The target is the toxin CcdB.

Target sequence: MEQYFAYANEGNGKKAYPWLINMQHPVANVMKHVLVAPAVELSQLGGIRPPAKVCPVVEIAGKSCVVMMHMLSGISSKELGERVADLTNSSASLRDALDFLISGY

Starting minibinder sequence: MLKPSEIEEVAEILKNNGFKDKDIEVIKKLLRKPEVDEDILGRIWVEISKVQKAKAKSPPYSDKIFEALKKALKIYSEVVKKVEELQANN

The predicted pose of the binder on its target:
Amino acid sequence: MEQYFAYANEGNGKKAYPWLINMQHPVANVMKHVLVAPAVELSQLGGIRPPAKVCPVVEIAGKSCVVMMHMLSGISSKELGERVADLTNSSASLRDALDFLISGY
Amino acid sequence: MLKPSEIEEVAEILKNNGFKDKDIEVIKKLLRKPEVDEDILGRIWVEISKVQKAKAKSPPYSDKIFEALKKALKIYSEVVKKVEELQANN
Repeated sequence: MEQYFAYANEGNGKKAYPWLINMQHPVANVMKHVLVAPAVELSQLGGIRPPAKVCPVVEIAGKSCVVMMHMLSGISSKELGERVADLTNSSASLRDALDFLISGY
Repeated sequence: MLKPSEIEEVAEILKNNGFKDKDIEVIKKLLRKPEVDEDILGRIWVEISKVQKAKAKSPPYSDKIFEALKKALKIYSEVVKKVEELQANN
């Protein structure tokens, strides 16, 4: 599992949340659970965007998607499907959102 | 800094959207900060989202949770619009 990569959601809610962003450092890859945040297509939000500080926008499969970092969860690695996007160019915004949730700034 | 009466105007938006008093007080404490900046708005979003997700009483990542998030986003948008109006008058 590559950190800051998007994977297909093979678990519950895959219609609403087609992509899962792996936030877990590779050092933890020996574990059977991974820390992921769901991503939804921006078009699904009716033209209203949550604050970028918490929910950064990234491009996945040619579409603008919102990463709902406040919904970070540990899931079974079996729920991760195909690797679909390298988001390492967005790693700063993804990390900053997580840091904001942990520290409040 | 928002005046107490202005904070109550924002609280009324939350009340009209079915927030309980305990959840409104959490958000009112955030509105009492010297400035309601992007960090405070981010915290407000997290609180609104949490309240709406809890109402769905559904497993994470479900369709019901997604509908709750869309509702939370509409409420957040109303709150931000009101806060920006109130701060512009200062």

All structures, and every gain, loss or tie described here, are computed rather than measured.

## Variant 1: Y61Q and F66N

Y61Q replaces a binder loop tyrosine that contacts target Y17, L20, P38 and M71 and hydrogen-bonds to the M71 backbone. F66N removes a helix 4 ring lying against target A16, Y17, V40, Q44 and L45. The variant ranks lower than the starting design, which remains the reference. Q61 makes no lasting contact and N66 only grazes target A16, suggesting that small amides cannot cover the surface these rings bury.

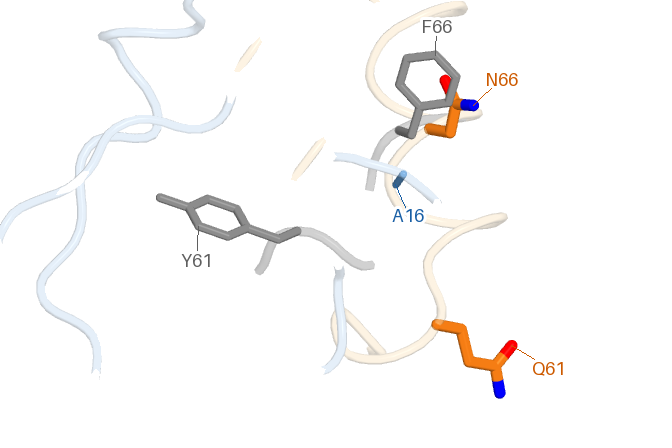
Y61Q and F66N near target A16, with the old binder overlaid on the new pose, old side chains in gray, new ones in orange and target residues in blue. The close-ups each come from a single predicted structure, whose polar contacts are dashed; the discussion ignores those that don't recur across predictions.

## Variant 2: S62E and L73E

S62E alters a loop serine that brushes target Y17, and L73E a helix 4 leucine seated against target L45, I48 and P50. The modelled interaction gets much weaker, and both swaps are dropped. No reliable complex emerges. Burying a carboxylate among nonpolar residues is a likely cost, although L73E is not tested alone.

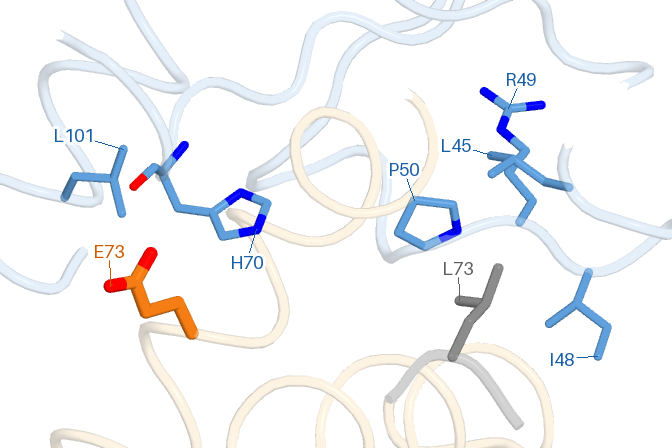
L73E overlaid on the earlier pose, with target L45, I48, R49, P50, H70 and L101.

## Variant 3: F19L, R43Y and K70L

F19L changes a loop residue with no stable target contact. R43Y replaces a helix 3 arginine hydrogen-bonded to the target G104 backbone, and K70L a helix 4 lysine that skims target Q44 and L45. The variant scores about level with the reference and is not kept. L70 now rests on target L45, while Y43 loses the hydrogen bond and hardly reaches target F100. Small gains and losses may cancel.

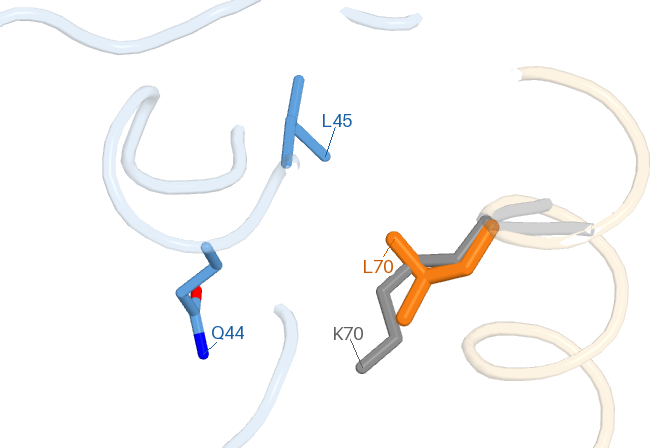
K70L beside target Q44 and L45.

## Variant 4: I65D

I65D puts an acid in place of a helix 4 isoleucine in marginal contact with target Y17 and M71. The calculation favors this swap, and the variant becomes the reference. D65 touches the same residues just as lightly, so contacts do not explain the gain. A partly exposed site may suit a polar side chain better.

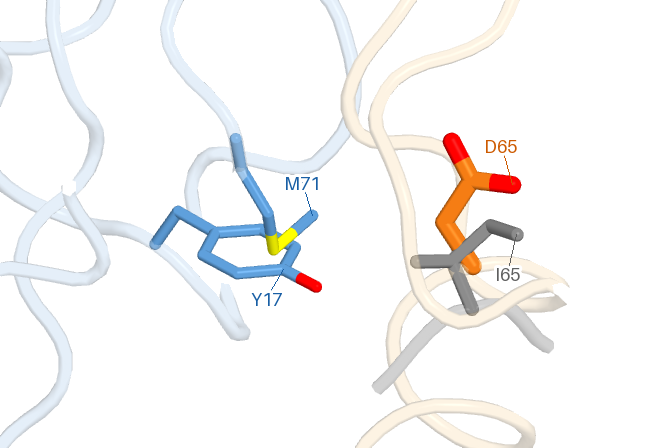
I65D beside target Y17 and M71.

## Variant 5: K53Q and S77D

K53Q neutralizes a binder helix 3 lysine with no persistent target contact, while S77D replaces a helix 4 serine that touches target I48. The pair ranks higher and is carried forward. Q53 lightly meets target Y17, H70 and M71, and D77 stays against target I48. The more negative binder may better complement target R49 and K53, but neither swap can be credited individually.

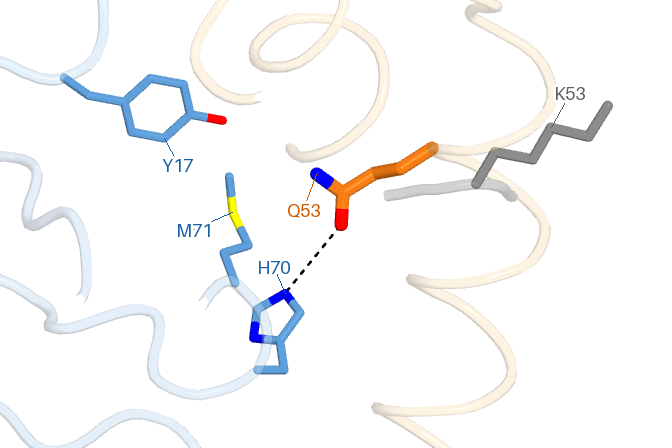
Binder K53Q with target Y17, H70 and M71.

## Variant 6: L73F

L73F enlarges the leucine that sits against target L45, I48 and P50. This variant is expected to be a weaker binder, so leucine stays. F73 keeps those partners and adds target P51 and M68, but binder W45 loses target P50 and binder F66 loses target L45. The ring probably gains its contacts by disturbing the surrounding fit.

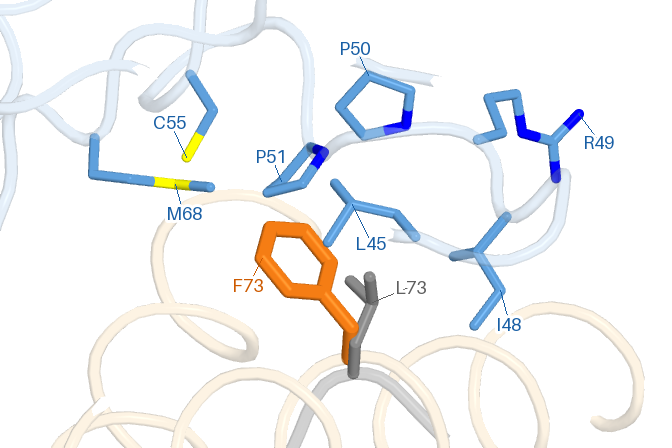
L73F among target L45, I48, R49, P50, P51, C55 and M68.

## Variant 7: G42W, R43L and V46R

G42W, R43L and V46R all fall in helix 3. In the reference, G42 lies just within reach of target P51, V54 and F100, R43 hydrogen-bonds to target G104, and V46 leans on target V54. The variant scores far below the reference and is discarded. W42 contacts target V54, H70, F100 and L101, but L43 and R46 disengage, and binder W45 loses target V54 and C55. Added bulk may unseat the helix, and arginine is a poor match for a nonpolar partner.

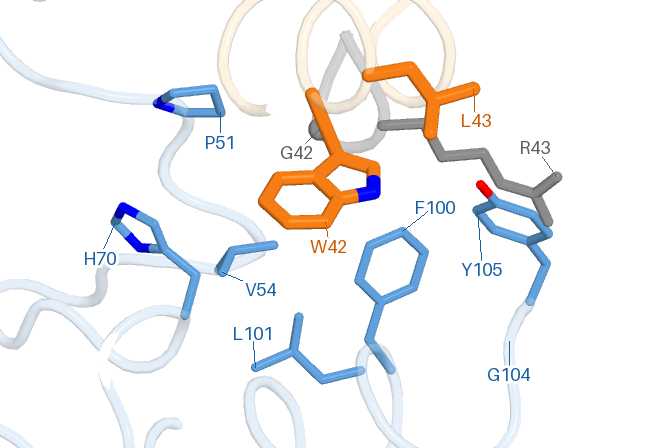
G42W and R43L with target P51, V54, H70, F100, L101, G104 and Y105.

## Variant 8: R43Y, W45F and Y76W

R43Y again replaces the arginine at target G104. W45F shrinks a helix 3 ring spanning target P50, P51, V54, C55 and H70, and Y76W enlarges a helix 4 ring on target P51. The modelled interaction gets stronger, and all three swaps enter the reference.

Y43 lies against target F100, G104 and Y105, hydrogen-bonding to the F100 and G104 backbones. F45 retains target P51, V54 and H70, while W76 covers target P50 and P51. Aromatic faces pack well against proline, so W76 may take over surface that F45 vacates. Y43 made little contact in variant 3, which suggests that its fit depends on the accompanying swaps.

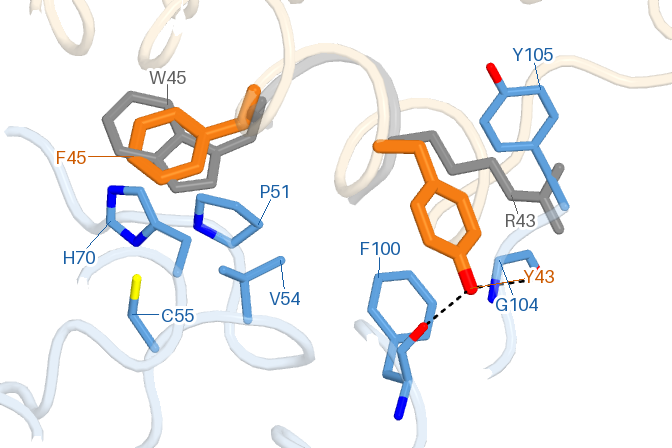
W45F and R43Y with target P51, V54, C55, H70, F100, G104 and Y105.

## Variant 9: D65L, F66R and W76T

D65L removes an aspartate that by now hydrogen-bonds to target Y17. F66R replaces the ring on target A16 and Y17, and W76T the ring over target P50 and P51. The calculation strongly disfavors the combination, leaving the reference unchanged. The binder cannot be placed with confidence, plausibly because helix 4 loses several supports at once.

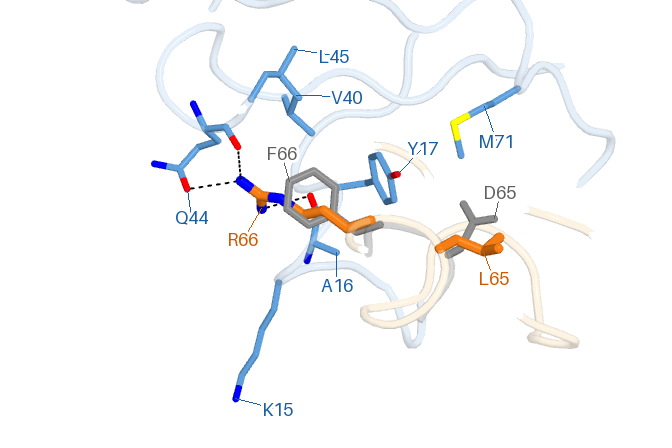
F66R and D65L with target K15, A16, Y17, V40, Q44, L45 and M71.

## Variant 10: G42F and Y61N

G42F adds a ring where glycine grazes target P51, V54 and F100. Y61N replaces the tyrosine that nestles among target Y17, L20, P38 and M71 and hydrogen-bonds to the target V36 and M71 backbones. The variant ranks far lower and is set aside. Its placement is uncertain. Crowding at position 42, loss of the loop anchor, or both could be responsible.

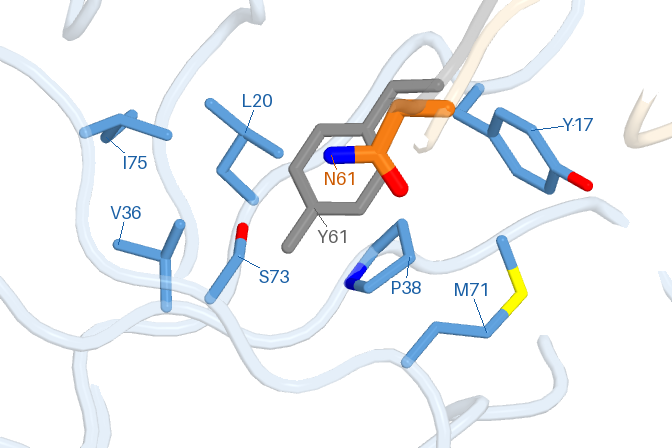
Y61N with target Y17, L20, V36, P38, M71, S73 and I75.

## Variant 11: Y43F and F66Q

Y43F deletes the hydroxyl from the tyrosine at target F100, G104 and Y105, and F66Q replaces the ring on target A16 and Y17. Predicted binding weakens, so neither swap is retained. F43 loses the backbone hydrogen bonds and the contact with target Y105. Q66 keeps its neighbors and hydrogen-bonds to the target A16 backbone, but binder D65 loses its bond to target Y17. The new polar contact apparently does not repay these losses.

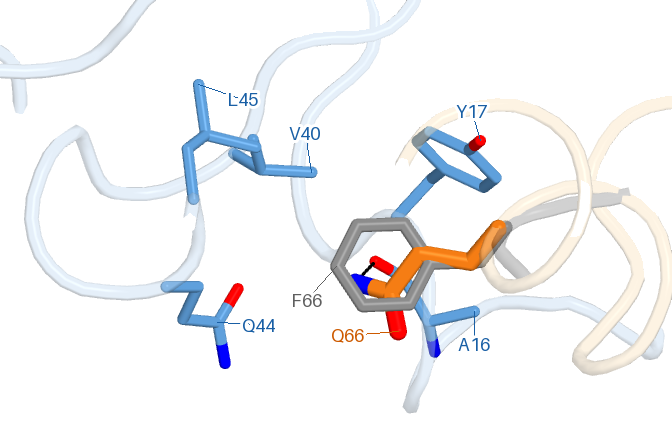
F66Q with target A16, Y17, V40, Q44 and L45.

## Variant 12: V46E and L73E

V46E and L73E introduce acids where valine meets target V54 and leucine meets target L45, I48 and P50. A much weaker binder is expected, and the reference stands. E46 shifts to target L101, E73 loses target I48, and binder D65 no longer hydrogen-bonds to target Y17. As in variant 2, the likely penalty is stripping water from charged groups at a nonpolar surface.

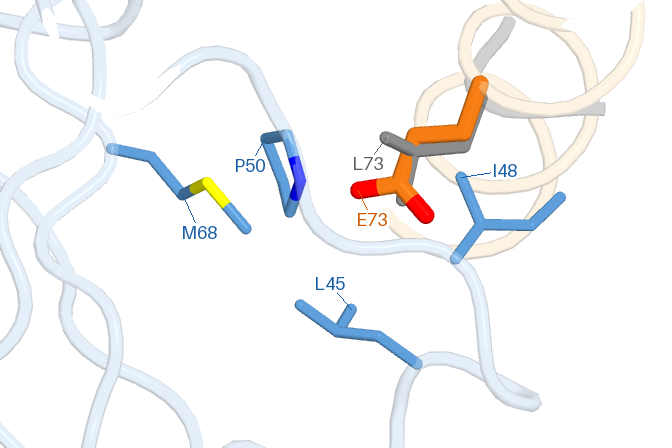
L73E with target L45, I48, P50 and M68.

## Variant 13: F45N

F45N substitutes a small amide for the ring contacting target P51, V54 and H70. With this swap alone, the modelled interaction becomes far weaker, and phenylalanine is kept. N45 reaches only target P51, and binder Y43 loses target Y105. Asparagine seems too short, and perhaps too polar, to fill the site.

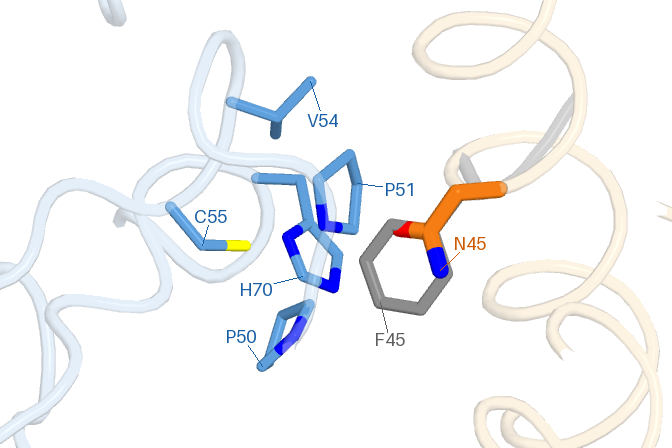
F45N with target P50, P51, V54, C55 and H70.

## Variant 14: F45I

F45I places a branched aliphatic side chain where the same ring meets target P51, V54 and H70. It scores far below the reference and is not adopted. Like asparagine, isoleucine retains only target P51. Hydrophobicity alone therefore appears insufficient, and the site probably needs the reach and flat face of a ring.

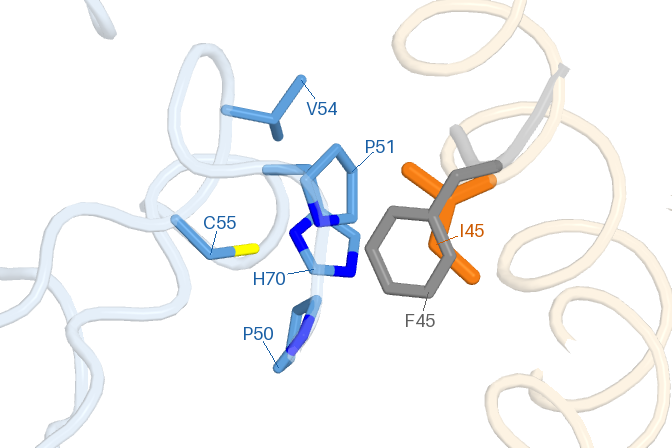
F45I with target P50, P51, V54, C55 and H70.

## Variant 15: D65F and D77F

D65F and D77F replace the aspartates that hydrogen-bond to target Y17 and touch target I48, respectively. The variant is disfavored by the calculation, and both acids remain. F65 trades the hydrogen bond for contact with target M71, while F77 finds no partner beyond target I48. Together with variants 4 and 5, this suggests that these sites suit acidic groups better than hydrophobic bulk.

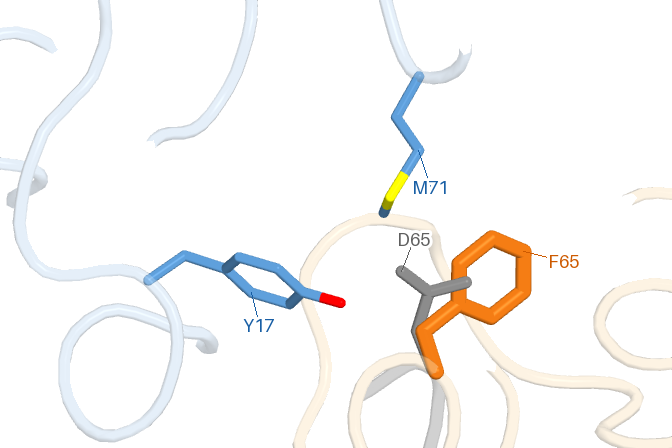
D65F beside target Y17 and M71.

## Variant 16: R32E, F45W and A54S

F45W restores tryptophan where phenylalanine contacts target P51, V54 and H70. R32E in helix 2 and A54S in helix 3 change residues without stable target contacts. The variant ranks lower and is dropped. W45 adds target P50, and E32 and S54 stay unengaged, so the contacts offer no clear explanation. Tryptophan may fit less well alongside binder W76, or the other swaps may act indirectly.

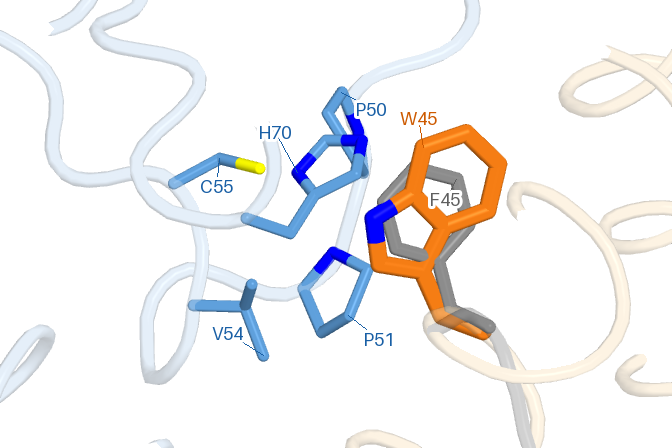
F45W with target P50, P51, V54, C55 and H70.

## Variant 17: Y61P, L69V and W76L

Y61P replaces the loop tyrosine bonded to the target V36 and M71 backbones. L69V shortens a helix 4 leucine on target Y17 and M68, and W76L removes the ring over target P50 and P51. The result scores below the reference, which is retained. P61 keeps target Y17 and P38 but lacks the hydrogen bonds, V69 moves to target M71, and L76 holds only target P51. New contacts from binder D63 to target G13 and K15 may partly offset the reduced packing.

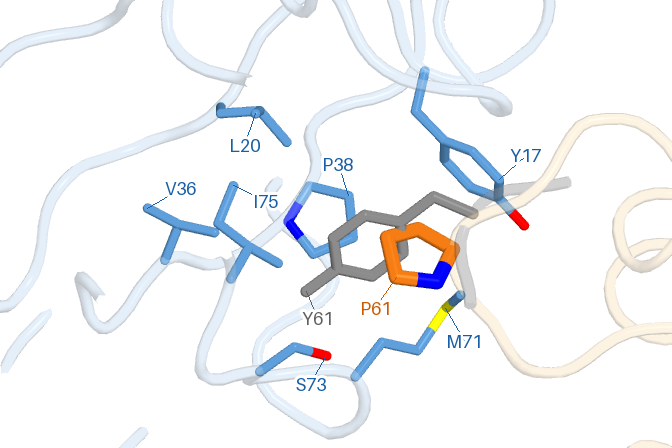
Y61P with target Y17, L20, V36, P38, M71, S73 and I75.

## Final design

The best design is variant 8, which ranks far higher than the start and has a confidently predicted interface. It carries R43Y, W45F, K53Q, I65D, Y76W and S77D.

Final sequence: MLKPSEIEEVAEILKNNGFKDKDIEVIKKLLRKPEVDEDILGYIFVEISKVQQAKAKSPPYSDKDFEALKKALKIWDEVVKKVEELQANN

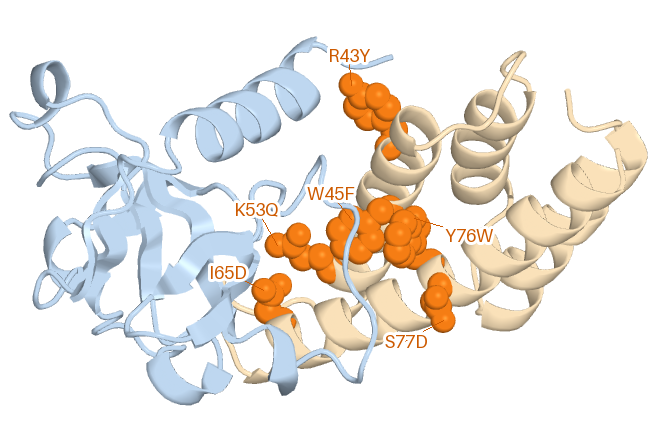
The final complex, with the target in pale blue, the binder in pale orange and side chains that differ from the start as orange spheres.

## What the predictions favor against CcdB

The predictions favor closely fitted aromatic and aliphatic side chains on helix 3, helix 4 and the loop between them. Single swaps give the clearest evidence. Binder position 45 needs a ring against target P51, V54 and H70, with phenylalanine far ahead of isoleucine or asparagine. Position 73 prefers leucine to phenylalanine against target L45, I48 and P50, and position 65 prefers aspartate to isoleucine beside target Y17.

Combined swaps support the rest less directly. They favor tyrosines at binder positions 43 and 61, which both pack and hydrogen-bond to the target backbone, along with phenylalanine at 66 against target A16 and Y17 and tryptophan at 76 over target P50 and P51. Binder V46 and L69 complete the nonpolar face, while Q53 and D77 supply polar groups at its margin. Binder D39 forms a salt bridge with target K53, although no variant tests it.

Designs fare worse in the calculations when they carry charges at binder positions 46 or 73, large rings in place of G42, or nonaromatic residues at 45, 61, 66 or 76. Extra bulk is not reliably favored, even when it reaches more of the target.